# Designing a helical minibinder against a Rhodospirillales toxin

This site on a Rhodospirillales toxin poses a problem of mixed chemistry. Its helices and neighbouring strand present nonpolar side chains among many acidic ones, and covering the former can mean stripping water from the latter. The starting binder meets this surface with two helices in a chain of 63 residues.

The target sequence, possibly one domain of the toxin: MIYKTTRRADQDIIEIYLHGASTFGVDQAERYVEGMVAAFELLARNPQLARNRTEFDPPVRLHPYQSHMIAYVTRDDGILIIRVLHGRQAWERCLS

The starting binder: MNLSPAERKRLEAKRDFYYRPSALLVETFIEKYGPNGGNNPEFARRVYRFADKLVAKGEALLQ

Co-folded model of the target and the binder:
Amino acid sequence: MIYKTTRRADQDIIEIYLHGASTFGVDQAERYVEGMVAAFELLARNPQLARNRTEFDPPVRLHPYQSHMIAYVTRDDGILIIRVLHGRQAWERCLS
Amino acid sequence: MNLSPAERKRLEAKRDFYYRPSALLVETFIEKYGPNGGNNPEFARRVYRFADKLVAKGEALLQ
Repeated sequence: MIYKTTRRADQDIIEIYLHGASTFGVDQAERYVEGMVAAFELLARNPQLARNRTEFDPPVRLHPYQSHMIAYVTRDDGILIIRVLHGRQAWERCLS
Repeated sequence: MNLSPAERKRLEAKRDFYYRPSALLVETFIEKYGPNGGNNPEFARRVYRFADKLVAKGEALLQ
């Protein structure tokens, strides 16, 4: 099982890194992103770990990672990471 | 190491994932801060080093 990311998810990840690097330092930002990639790998091994949230259109699965939410969908060969957004409030704004 | 064609294809896809975020990191950093990190060359060097680490992680998958 593999994971892939959308272009928008890639942008989300990079913005998270750069904000963390400028605010808390590059070492902490690197560890944060490395842990996020480990979470992607866990979700690829367990695609249905998070429930499918039909209140969103289209439906997505949401898995928390630290101060962010990982939004993903299942695929035949794993998962597709759609977005990585800060908290639930930021998530609601970006989906609407 | 002798990889099956299917295993190589999976590892190549994972490597390509590391390359795309690496390139995007450098592009985004330069857009926001300029190539010298807004006159913070140590910050710039550390960001570029992280981009290199991502490329190295991708390359290591096929070693």

All structures and binding outcomes here are computed predictions about the interface, with no experiments behind them. Each variant is made from the best design so far, called the current lead, and compared with it.

## Around the rim of the site

Problem: The binder's Arg46, on helix 2, lies against the target's Val26 and forms a salt bridge with its Asp27. What does R46W do?

Solution: The mutation is predicted to be damaging, and the starting design stays. The variant cannot be placed reliably on the target. Tryptophan is bulky and uncharged, so it probably suits this acidic edge less well than arginine.

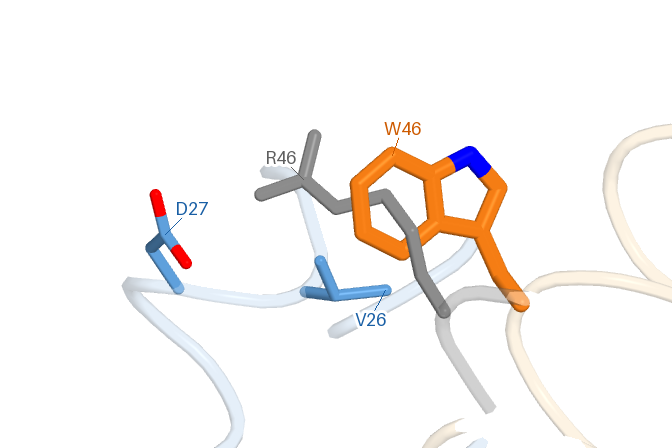
R46W is shown near target Val26 and Asp27, with the old side chain gray, the new one orange and target residues blue. The close-ups each come from a single predicted structure, whose polar contacts are dashed; the text follows the consensus of the predictions, so the two can differ.

Problem: The binder's Ala13, on helix 1, makes no consistent contact with the target. How does A13T fare?

Solution: This variant is expected to be a stronger binder and becomes the current lead. Thr13 just grazes Lys4 on the target's strand, while the binder's Lys57 loses its salt bridge to target Glu34. Threonine's extra reach may help, though so light a contact is an incomplete explanation.

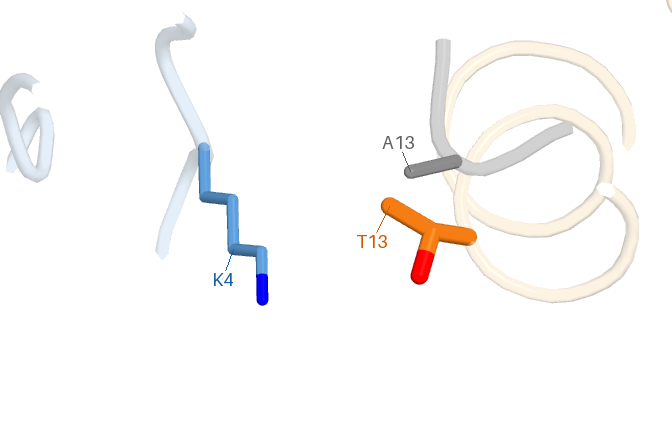
A13T is shown beside target Lys4.

Problem: The binder's Leu62, near the end of helix 2, has no regular partner on the target. What follows from L62F?

Solution: A weaker binder is expected, so leucine stays. Phenylalanine finds no partner either, and the contacts do not explain the decline.

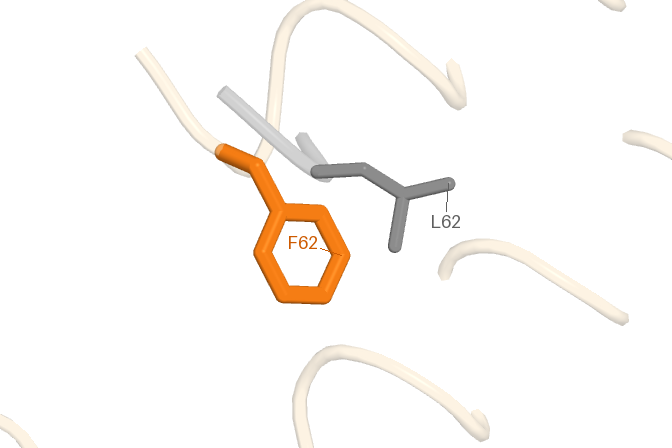
L62F is shown with the old binder laid onto the new pose and no target residue close enough to draw.

## Facing the target's Leu18

Problem: The binder's Val47, on helix 2, rests against the target's Leu18. What is the effect of V47A?

Solution: It is predicted to be severely damaging, and valine is kept. No dependable bound arrangement emerges. Removing valine's branches probably leaves a gap where nonpolar surfaces meet.

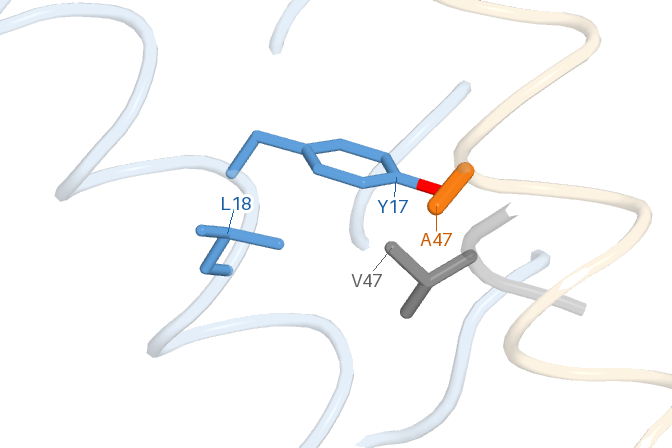
V47A is shown with target Tyr17 and Leu18.

Problem: The binder's Tyr33, on helix 1, brushes the target's Leu18 and Ser22. What happens with Y33E?

Solution: The variant is expected to bind more weakly and is set aside. Its position on the target is uncertain. Glutamate may be a poor neighbour for Leu18, and it brings negative charge toward an already acidic surface.

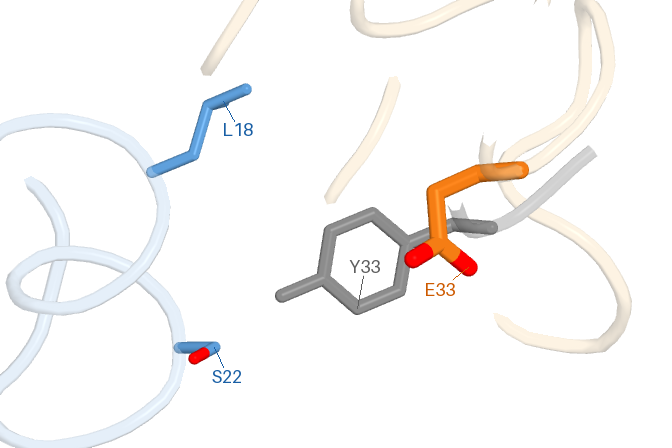
Y33E is shown with target Leu18 and Ser22.

## Across both binder helices

Problem: In the current lead, neither Lys14 on helix 1 nor Lys57 on helix 2 keeps a steady hold on the target. What do K14M and K57L do together?

Solution: The pair is predicted to be advantageous, and both mutations join A13T in the current lead. Neither new side chain makes a consistent contact, but the interface shifts. Binder Pro21 now meets target Asp10, binder Leu61 meets target Tyr3, and binder Lys53 moves its salt bridge from target Glu30 to Glu34. The binder's Leu24 and Phe43 lose touch with the target's Ile14 and Ala21, respectively. The benefit may come from this reseating, and neither mutation can be credited alone.

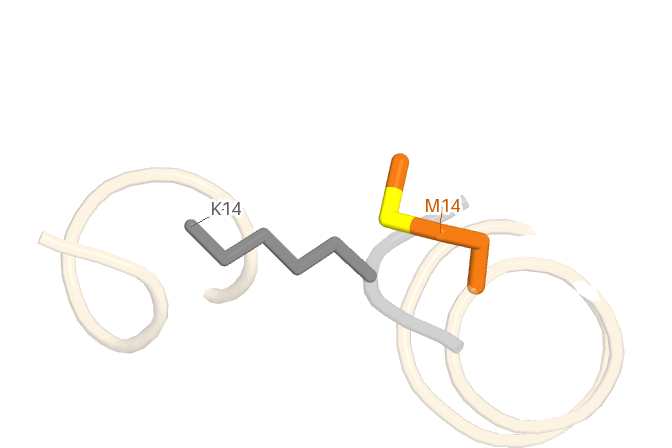
K14M is shown with no target residue close enough to draw.

Problem: The binder's Leu25, on helix 1, nestles among the target's Ile14, Tyr17 and Leu18. How does L25H compare?

Solution: A much weaker binder is expected, and Leu25 remains. The variant has no convincing placement. Histidine's polar ring is probably costly to bury in this largely nonpolar patch.

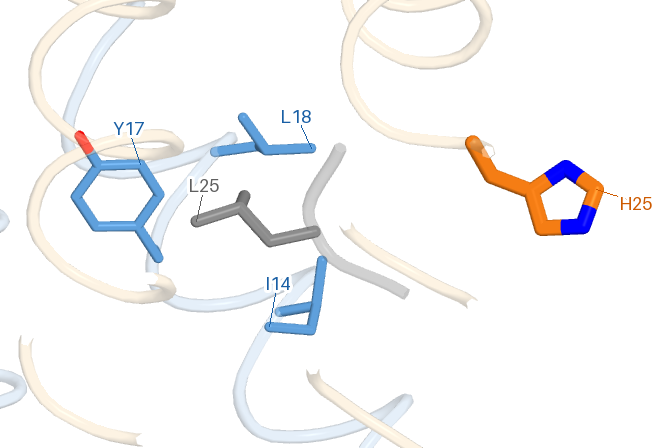
L25H, laid onto the earlier design's pose, is shown with target Ile14, Tyr17 and Leu18.

Problem: The binder's Arg46 now touches target Val26 and forms salt bridges with target Asp27 and Glu30. What does R46M bring?

Solution: This mutation is predicted to be highly damaging and is dropped. The complex is no longer well defined. Methionine is long and flexible but, like tryptophan, uncharged, which suggests that positive charge is useful here.

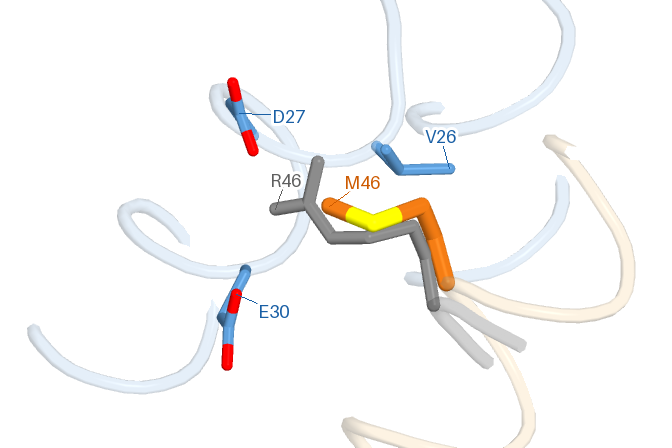
R46M is shown with target Val26, Asp27 and Glu30.

Problem: The binder's Lys9, early in helix 1, has no lasting target contact. What comes of K9R?

Solution: The variant is expected to be a weaker binder, so lysine stays. Arg9 also lacks a steady partner, although binder Leu24 gains contact with target Gln11 and Ile14. With the charge unchanged, the contacts offer no clear reason for the result.

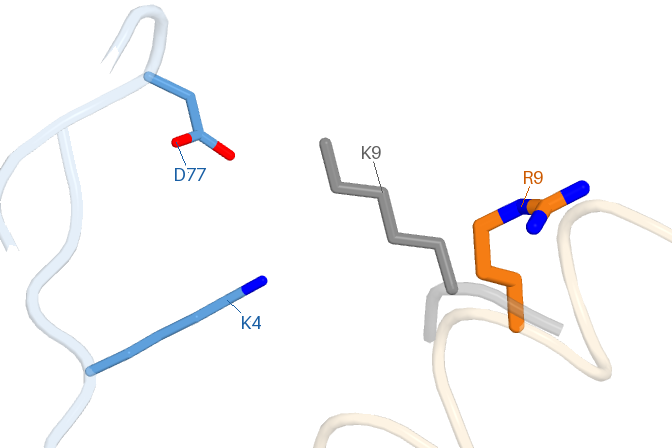
K9R is shown with target Lys4 and Asp77.

Problem: The binder's Tyr33 still skims target Leu18 and Ser22. What does Y33E do now that Met14 and Leu57 are present?

Solution: Here it is predicted to be severely damaging, and tyrosine is retained. Again no reliable complex appears. A setback in both backgrounds supports the inference that a carboxylate is unwelcome at this position.

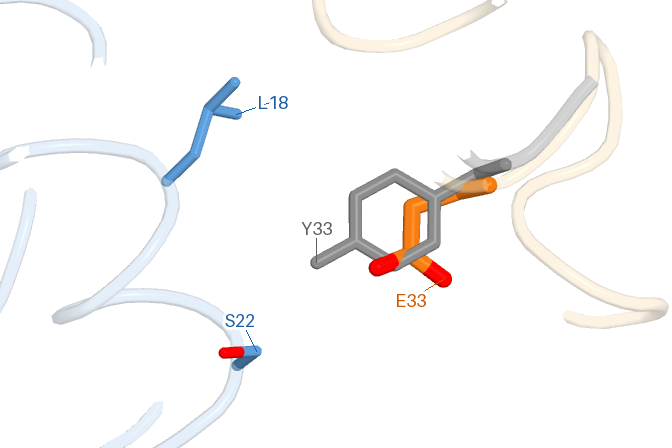
Y33E is shown beside target Leu18 and Ser22.

## Along the target's strand and adjoining helices

Problem: The binder's Arg20, on helix 1, hydrogen-bonds to the backbone of target Thr5 and Thr6, lies against target Arg7 and forms a salt bridge with target Asp10. How does R20A fare?

Solution: Far weaker binding is expected, so the current lead is unchanged. The variant settles into no trustworthy position, probably because alanine supplies neither the charge nor the side-chain hydrogen bonds that tie arginine to this polar patch.

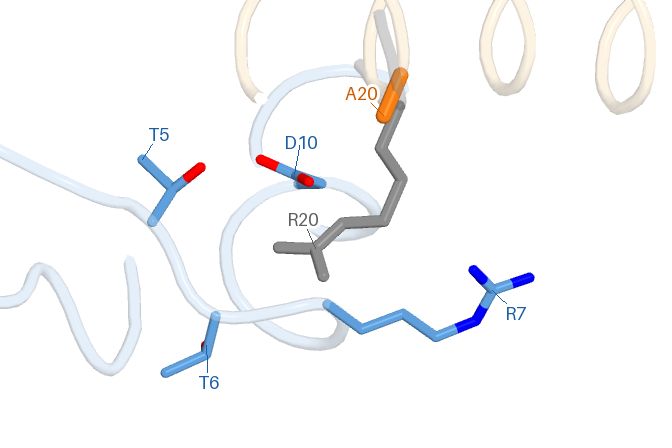
R20A is shown with target Thr5, Thr6, Arg7 and Asp10.

Problem: The binder's Leu61, on helix 2, sits against the target's Tyr3 and Glu41. What is the result of L61I?

Solution: The mutation is predicted to be damaging and is not kept. Isoleucine touches the same residues, while binder Leu24 gains target Gln11 and Ile14, and binder Val47 gains target Leu18. These contacts do not account for the loss, though isoleucine's branching near the backbone may suit the helix less well.

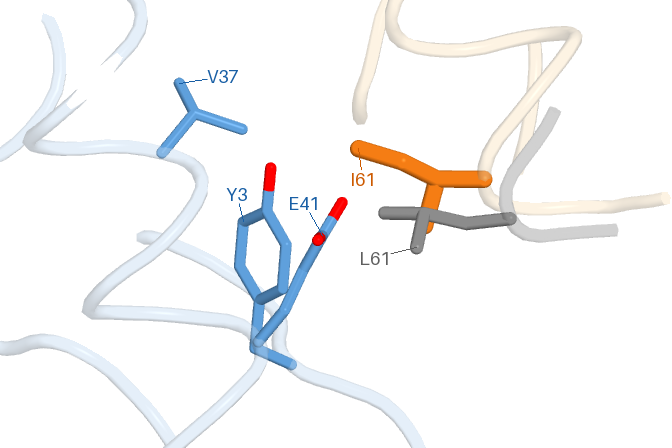
L61I is shown with target Tyr3, Val37 and Glu41.

Problem: The binder's Phe50, on helix 2, presses against the target's Tyr17, Glu30 and Val33. What does F50A do?

Solution: The variant is expected to be a much weaker binder, and Phe50 stays. How it would sit on the target is unresolved. A methyl group probably cannot fill the space that the aromatic ring occupies.

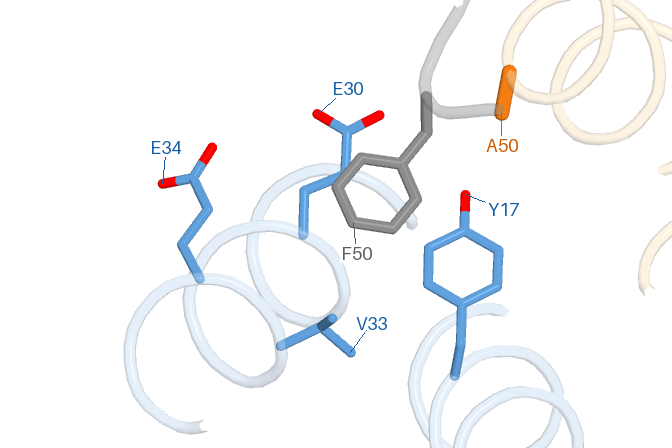
F50A is shown with target Tyr17, Glu30, Val33 and Glu34.

Problem: The binder's Thr13 now rests on target Lys4, while its Met14 has no steady contact. What happens when T13A and M14K restore the starting residues?

Solution: Together they are predicted to be highly damaging, so Thr13 and Met14 remain. No credible bound arrangement is found. Losing the contact with Lys4 may contribute, but the two effects cannot be separated. K57L, the only mutation this variant retains, appears insufficient by itself.

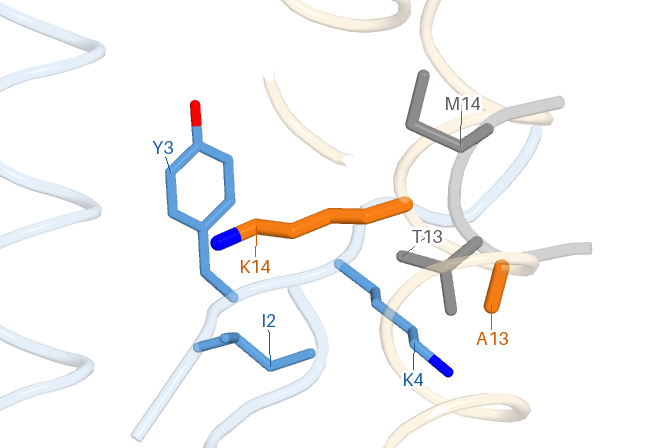
T13A and M14K, laid onto the earlier design's pose, are shown with target Ile2, Tyr3 and Lys4.

## Beside the target's Asp10

Problem: The binder's Pro21, within helix 1, lies against the target's Asp10. What follows from P21Q?

Solution: A far weaker binder is expected, and the mutation is discarded. The variant cannot be positioned with confidence. Glutamine's polar amide may be poorly matched to the nonpolar target surface next to Asp10.

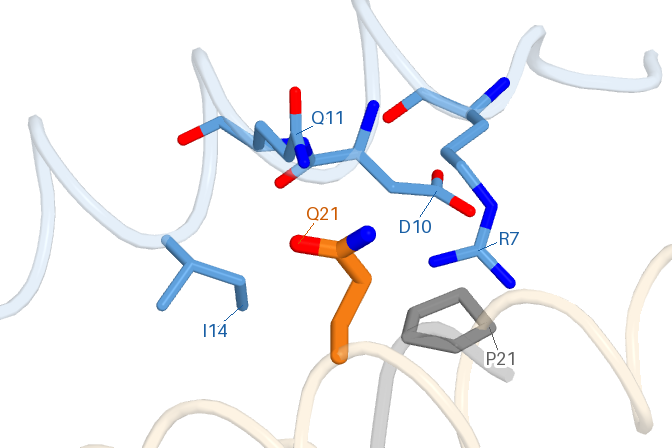
P21Q, laid onto the earlier design's pose, is shown with target Arg7, Asp10, Gln11 and Ile14.

Problem: The binder's Pro21 still lies against the target's Asp10. What follows from P21L?

Solution: The mutation is predicted to be highly advantageous and enters the current lead. Leu21 touches target Asp10 and also reaches Ile13 and Ile14, while binder Phe17 gains target Ile13 and Phe40. Binder Arg20 trades its bond to the backbone of target Thr5 for another hydrogen bond to that residue and leaves target Arg7. Binder Arg46 loses its salt bridge to target Asp27. Since glutamine also removes the proline, relief of helix strain is unlikely to be the whole reason. Leucine's nonpolar fit is the more plausible explanation.

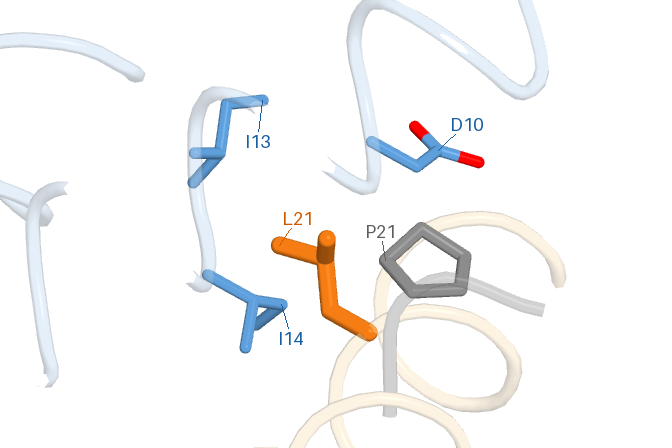
P21L is shown with target Asp10, Ile13 and Ile14.

## The whole interface

The best design carries A13T, K14M, P21L and K57L. It is expected to be a much stronger binder than the starting design, and its interface is predicted with confidence.

Its sequence: MNLSPAERKRLETMRDFYYRLSALLVETFIEKYGPNGGNNPEFARRVYRFADKLVALGEALLQ

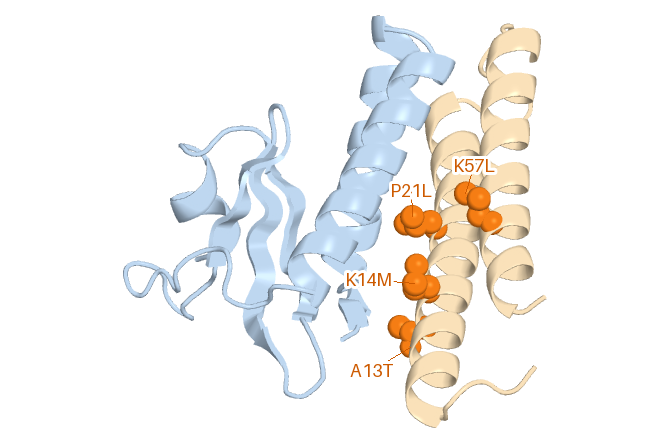
The whole final complex is shown with the target pale blue, the binder pale orange and the side chains that differ from the start as orange spheres.

The predictions favor a well-filled nonpolar centre. On binder helix 1, Leu21 and Leu25 cover the target's Ile13, Ile14, Tyr17 and Leu18. On helix 2, branched Val47 and aromatic Phe50 meet target Tyr17. The binder's Phe17, Leu24, Thr28 and Phe43 extend this surface, though no variant tests them.

Around that centre, they favor arginine at binder position 20, facing target Thr5 and Asp10. Arginine is also preferred at 46, although it touches only target Val26 in the best design, so its salt bridges may not be the full explanation. Binder Thr13 suits the strand at target Lys4. The binder's Met14 and Leu57 are supported as a pair, with Met14 ending up against target Tyr3 and Glu41.

The predictions argue against polar replacements at binder positions 21 and 25, alanine at 20, 47 or 50, uncharged replacements at 46, and glutamate at 33. Even at the margins, they prefer Lys9, Leu61 and Leu62 to the similar side chains tried there.